# Fitting a minibinder to a bacterial RNA methyltransferase

The binding site on ribosomal RNA large subunit methyltransferase H from Burkholderia ambifaria mixes oily side chains with polar loops and charges of both signs. A binder has to cover the nonpolar surface without leaving the neighboring polar groups stripped of water and short of partners.

The target sequence is: MKLFILAVGHKMPGWIASGFDEYTKRMPPELRIELREIKPELRSGGRSADSVMAAERQKIEAALPKGARIVALDERGRDWTTMQLAQALPGWQQDGRDVAFVIGGADGLDPELKARADVLLRISSMTLPHGMVRVLLAEQLYRAWSITQNHPYHRA

The starting minibinder, 77 residues long, is: DLEELLDEDLTDEERLDYAIKLIFKARDKYSDRDYRDAYKTIRVLAFLGFLRSGIDLDEFYELFDKKFDEAEKEYNQ

Modelled complex:
Amino acid sequence: MKLFILAVGHKMPGWIASGFDEYTKRMPPELRIELREIKPELRSGGRSADSVMAAERQKIEAALPKGARIVALDERGRDWTTMQLAQALPGWQQDGRDVAFVIGGADGLDPELKARADVLLRISSMTLPHGMVRVLLAEQLYRAWSITQNHPYHRA
Amino acid sequence: DLEELLDEDLTDEERLDYAIKLIFKARDKYSDRDYRDAYKTIRVLAFLGFLRSGIDLDEFYELFDKKFDEAEKEYNQ
Repeated sequence: MKLFILAVGHKMPGWIASGFDEYTKRMPPELRIELREIKPELRSGGRSADSVMAAERQKIEAALPKGARIVALDERGRDWTTMQLAQALPGWQQDGRDVAFVIGGADGLDPELKARADVLLRISSMTLPHGMVRVLLAEQLYRAWSITQNHPYHRA
Repeated sequence: DLEELLDEDLTDEERLDYAIKLIFKARDKYSDRDYRDAYKTIRVLAFLGFLRSGIDLDEFYELFDKKFDEAEKEYNQ
């Protein structure tokens, strides 16, 4: 099983890239994370949010690993604790499917993609700076793995 | 405001003090669940602000936890 993070947004500030790498580099080989950045669609010329989201969905679908379990990040998704995320990882590993976490752009994820997702997950109740969602997700995945290993990090 | 933690003009000490201040404000404002979420989010943001100084993750958490514990003792007095 491989973990994928498909995130709308590219050319991130260096601190986002460095912070993301600080957490993902600590992941074990069996839970290796691959980031796939999706170029945002421009909302110009009176283009609707729905149109932008649909175009971004097409790019996300092209980047999805075949047969992957889709975990879509959504502010109205399931509010899992880190423990609940940690409890899901063994089951996903036994299933053997790759897992793709999907992070939408400024307008969110297209409803058709969310309807297709195996899980809708809420990562934070706070308004986050641009690109921070991917960093927080990487931290939560590392913390969840730390729980499964009883690694000191999870107690911090 | 969370984006202020990433202000390039803050010193590492100012950023850490500001992060802890935000955590206590969240403690006063939010329910236990939302507070725990805010705590983790603020700490990650503070770490990102420290990356330019070359601190590693473990060193940062030791520094943060020490500063938080000191502030918490003062807060509870």

All structures and binding outcomes here are computed predictions, not measurements. Each mutant is built from, and compared with, the best design so far, called the working design.

## The middle of binder helix 2 and its surroundings

For the mutant carrying K40S and T41W, predicted affinity declines. Binder Thr41 rests against target Met126, while the much larger tryptophan also reaches Ile123, Leu136 and Gln140 and hydrogen-bonds to Ser124. Next door, serine loses the hydrogen bond from binder Lys40 to target Thr82. The binder shifts, and its Asp37 loses its hydrogen bonds to target Ser125. The added contacts may therefore come at the expense of the overall fit.

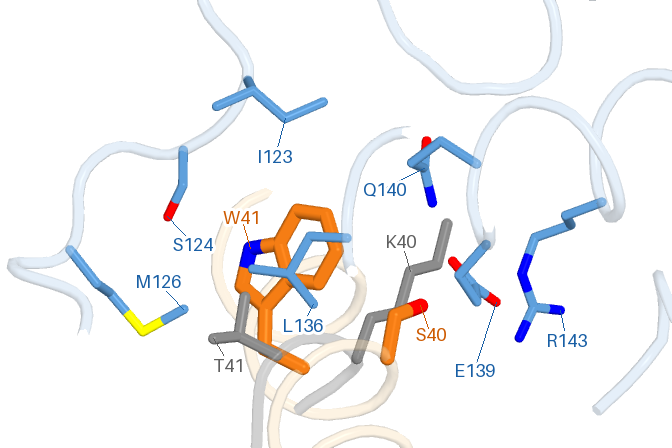
T41W and K40S near target Ser124, Met126 and Arg143, with old side chains in gray, new ones in orange and target residues in blue. Each close-up shows one of several predicted models, with close polar atoms joined by dashes; only those that persist from model to model count as bonds in the text.

When V44M and D65W are applied, binding should stay about the same. Methionine trades binder Val44's contacts with target Met132 and Glu139 for Val135 and Leu136. The tryptophan meets target Arg155 and Ala156, where the aspartate had no lasting partner. Losses elsewhere, including binder Tyr61's hydrogen bond to target Tyr153, may offset these gains. Neither substitution is kept.

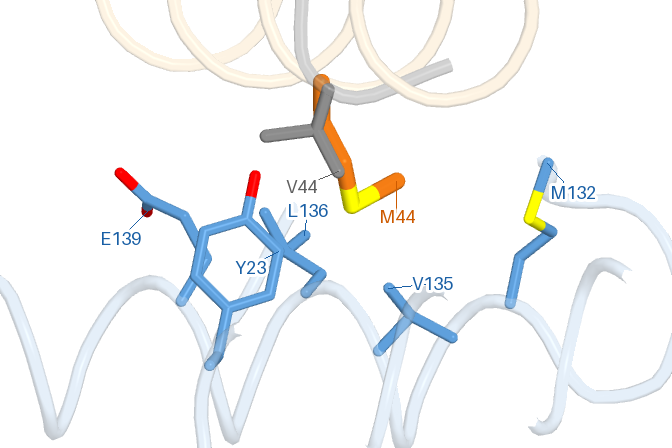
V44M beside target Met132, Val135, Leu136 and Glu139.

Here L45Y is examined, and it enhances predicted binding. Binder Leu45 touches target Pro129 and Met132, whereas tyrosine retains only Met132. Farther away, binder Asp65 and Asp69 engage target Arg155, the latter through a salt bridge. Aromatic rings often pair well with methionine sulfur, which may contribute, although the local contacts alone do not explain the gain. Tyr45 enters the working design.

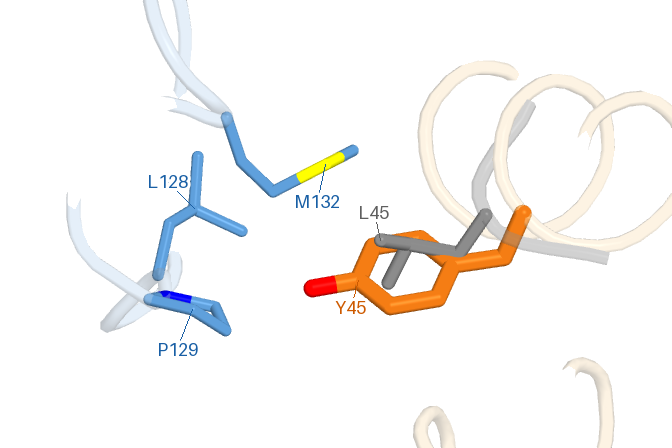
L45Y with target Leu128, Pro129 and Met132.

With K40Q and T41F, the prediction is that the mutant binds worse. In the working design, Lys40 hydrogen-bonds to the backbone of target Ile123 and lies against Gln140. Glutamine bonds instead to target Arg143 and the Ala156 backbone. Phenylalanine extends position 41's reach beyond target Met126 to Ser124, Leu128 and Leu136. Again the binder shifts, but either the bulky ring or the missing lysine could be responsible.

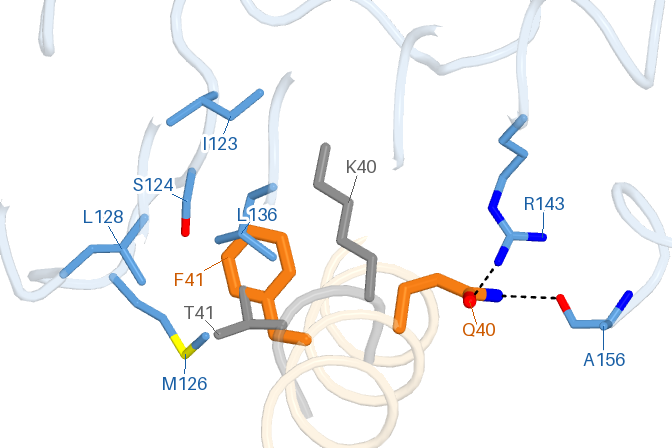
T41F and K40Q among target Ile123, Met126, Leu128 and Arg143.

## Binder helix 3 and the target's loops

Our model suggests that S53K together with Y61D enhances recognition of the target. Binder Tyr61 only grazes the surface, while aspartate forms a salt bridge with target Arg143. Position 53 has no lasting contact as either serine or lysine. The new charge pair is the likelier cause, especially as target Arg143 otherwise faces the like charge of binder Arg43, but the substitutions are not tested separately. Both are carried forward.

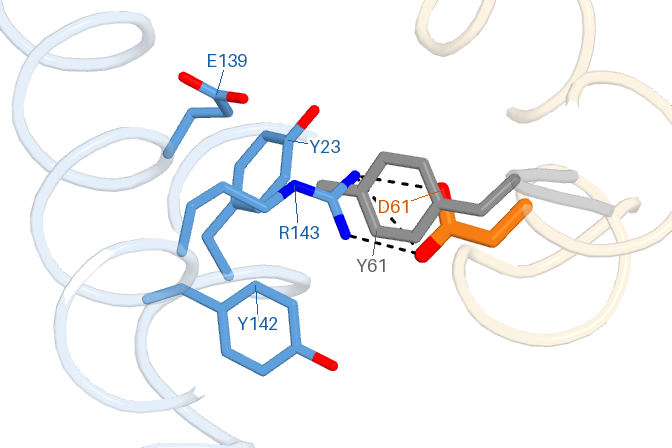
Y61D near target Tyr23, Glu139, Tyr142 and Arg143.

As far as predicted binding goes, T41I with D69W is neutral. Isoleucine keeps the contact with target Met126 and adds Leu128, suggesting room for a modest branched side chain. Tryptophan gives up binder Asp69's salt bridge to target Arg155 and finds no replacement. A gain and a loss may cancel, or both may be small. The working design is unchanged.

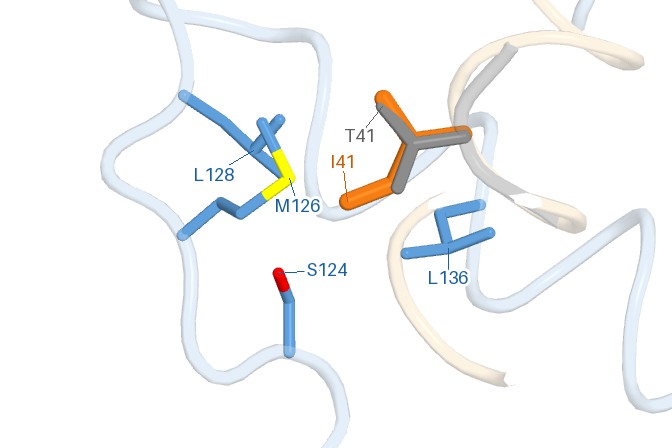
T41I beside target Ser124, Met126, Leu128 and Leu136.

For the L6M and R36Y mutant, computed affinity holds steady. Methionine, in the binder's opening loop, touches target Trp15 just as leucine does. Binder Arg36 lies against target Thr81, whereas tyrosine hydrogen-bonds to Thr82 and Gln140 and meets Arg155, which loses its salt bridge to binder Asp69. New hydrogen bonds often just replace bonds to water, a possible reason for the flat result. Neither substitution is retained.

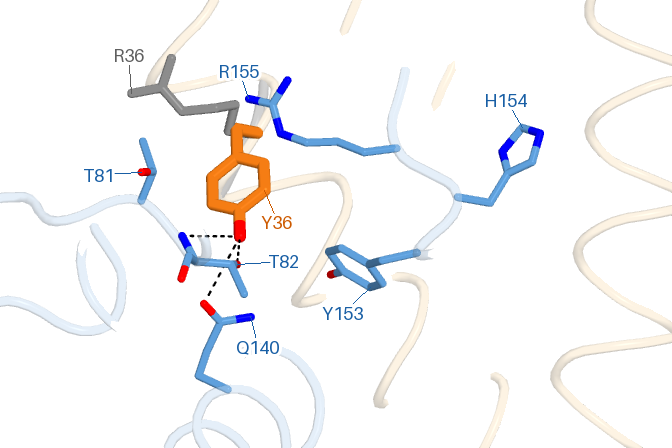
R36Y with target Thr81, Thr82, Gln140 and Arg155.

## Around target Trp15 and Met132

When I20M and R52K are applied, binding should remain much as it is. Binder position 20 makes no sustained contact before or after, and lysine preserves both the charge of Arg52 and its contact with target Trp15. Both substitutions are conservative, which fits the outcome even though some salt bridges elsewhere disappear. They are set aside.

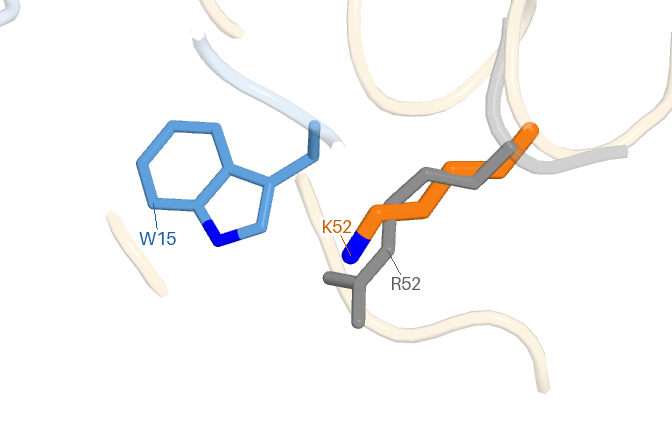
R52K next to target Trp15.

Here Y45M and F47Y are examined, and predicted binding is diminished. The partners stay the same: binder position 45 meets target Met132, and position 47 meets Glu22 and Tyr23. Losing the ring at 45 would fit the earlier L45Y result, but the added hydroxyl at 47 could also be costly to bury. The contacts do not distinguish these explanations.

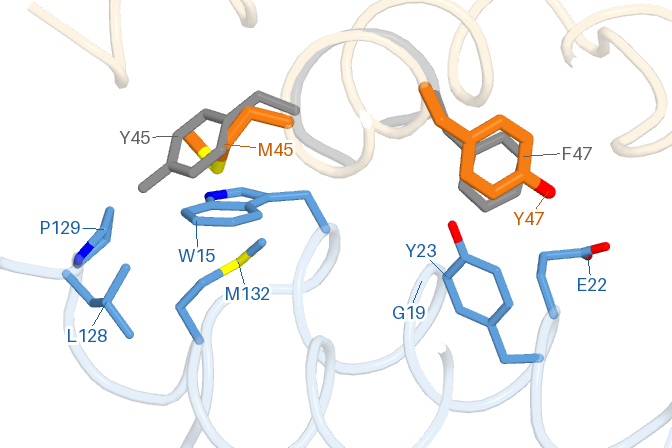
F47Y and Y45M facing target Glu22, Tyr23 and Met132.

With L6W and D58Q, the expected result is weaker binding. Tryptophan keeps binder Leu6's contact with target Trp15 and adds Met132. Glutamine, however, only brushes target Arg26, with which binder Asp58 forms a salt bridge. The lost charge pair plausibly outweighs the extra packing, though the large ring may carry its own cost.

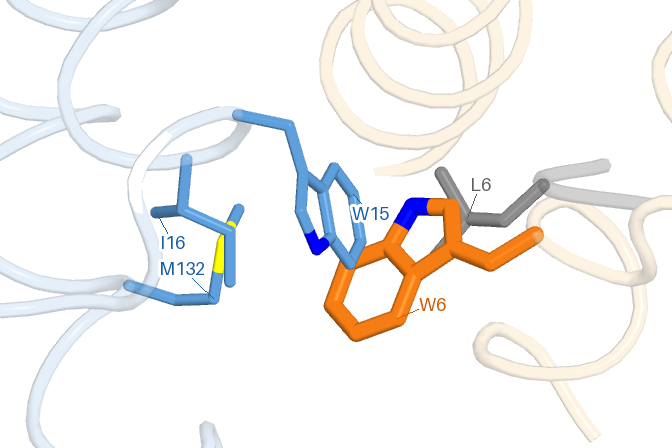
L6W near target Trp15, Ile16 and Met132.

## The charges around target Arg143

Our model suggests that K40I with R43E hinders recognition of the target. Binder Lys40 lies against target Gln140, which isoleucine hardly reaches. Reversing the charge at binder position 43 replaces repulsion from target Arg143 with salt bridges to Arg143 and Arg155. Yet it also puts an acid near target Glu139, and binder Asp61 loses its own bridge to Arg143. The two binder acids may be competing for one partner, so judge a new charge against all its neighbors.

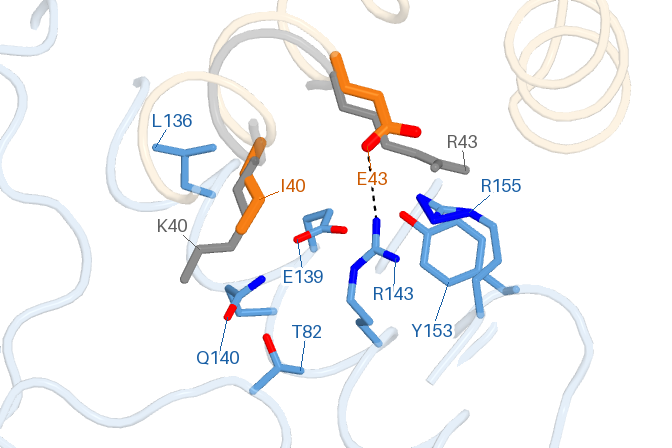
K40I and R43E among target Glu139, Gln140, Arg143 and Arg155.

As far as modeled binding goes, Y35L with D61Q is detrimental. Neither side chain at binder position 35 keeps contact with the target. Glutamine at 61 rests on target Tyr153 in place of the salt bridge to Arg143. This supports the inference that a negative charge matters here, although Y35L could act indirectly through the binder's fold.

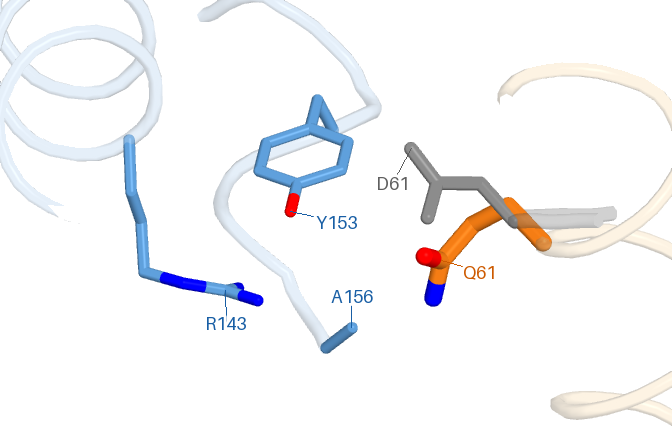
D61Q with target Arg143, Tyr153 and Ala156.

## The target helix from Trp15 to Glu22

For the L6M and L48H mutant, predicted affinity falls. Binder position 6 still touches target Trp15, and L6M has already appeared in a neutral pair, so suspicion falls on L48H. Binder Leu48 spans target Trp15 and Met132. Histidine touches Trp15 and Gly19 and hydrogen-bonds to the Trp15 backbone, but lets go of Met132. A polar ring probably suits this oily spot less well than leucine.

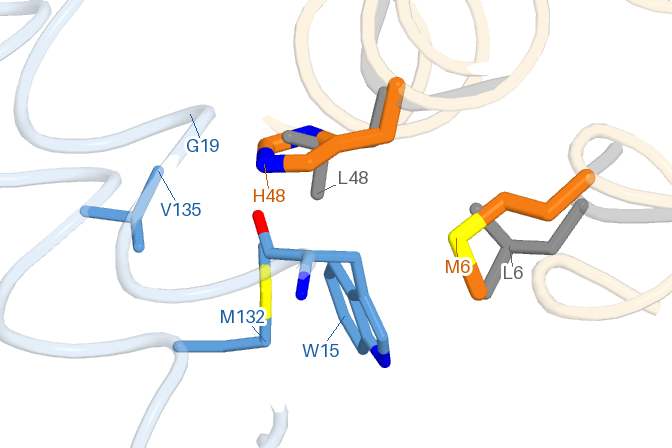
L48H and L6M near target Trp15, Gly19 and Met132.

When D32E and L51H are applied, binding is predicted to strengthen slightly. Binder position 32 has no stable target partner either way. Histidine preserves binder Leu51's contacts with target Ser18 and Glu22, adds Gly19 and hydrogen-bonds to Ser18. These surroundings are more polar than those of position 48, which may explain why histidine seems to suit them. Both substitutions are kept.

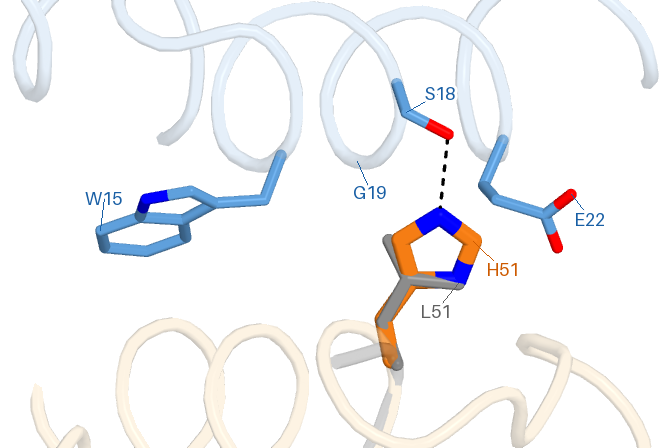
L51H beside target Trp15, Ser18, Gly19 and Glu22.

## The interface as a whole

The best design combines D32E, L45Y, L51H, S53K and Y61D. Its interface is modeled with confidence, and it is predicted to bind far better than the start.

Its sequence is: DLEELLDEDLTDEERLDYAIKLIFKARDKYSERDYRDAYKTIRVYAFLGFHRKGIDLDEFDELFDKKFDEAEKEYNQ

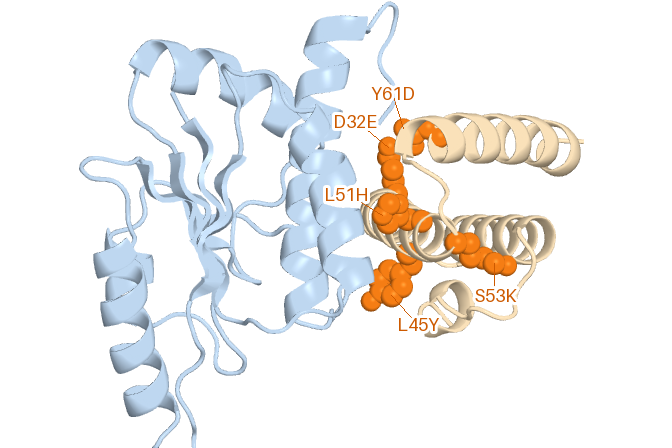
The final complex, with the target in pale blue, the binder in pale orange and side chains that differ from the start as orange spheres.

The predictions favor a largely nonpolar face on binder helix 2, where Val44, Tyr45, Phe47 and Leu48 cover target Trp15, Tyr23, Met132, Val135 and Leu136. Tyrosine at 45 has the most direct support, being the only substitution tested alone. Around this face, they favor a hydrogen-bonding side chain at binder position 51 for target Ser18, and acids at 58 and 61 for target Arg26 and Arg143.

On the less certain evidence of paired substitutions, the predictions also favor keeping binder Lys40 and a small or modestly sized residue at 41. They argue against large aromatics at 41, histidine at 48, neutral amides at 58 or 61, and an acid at 43 that may compete with Asp61.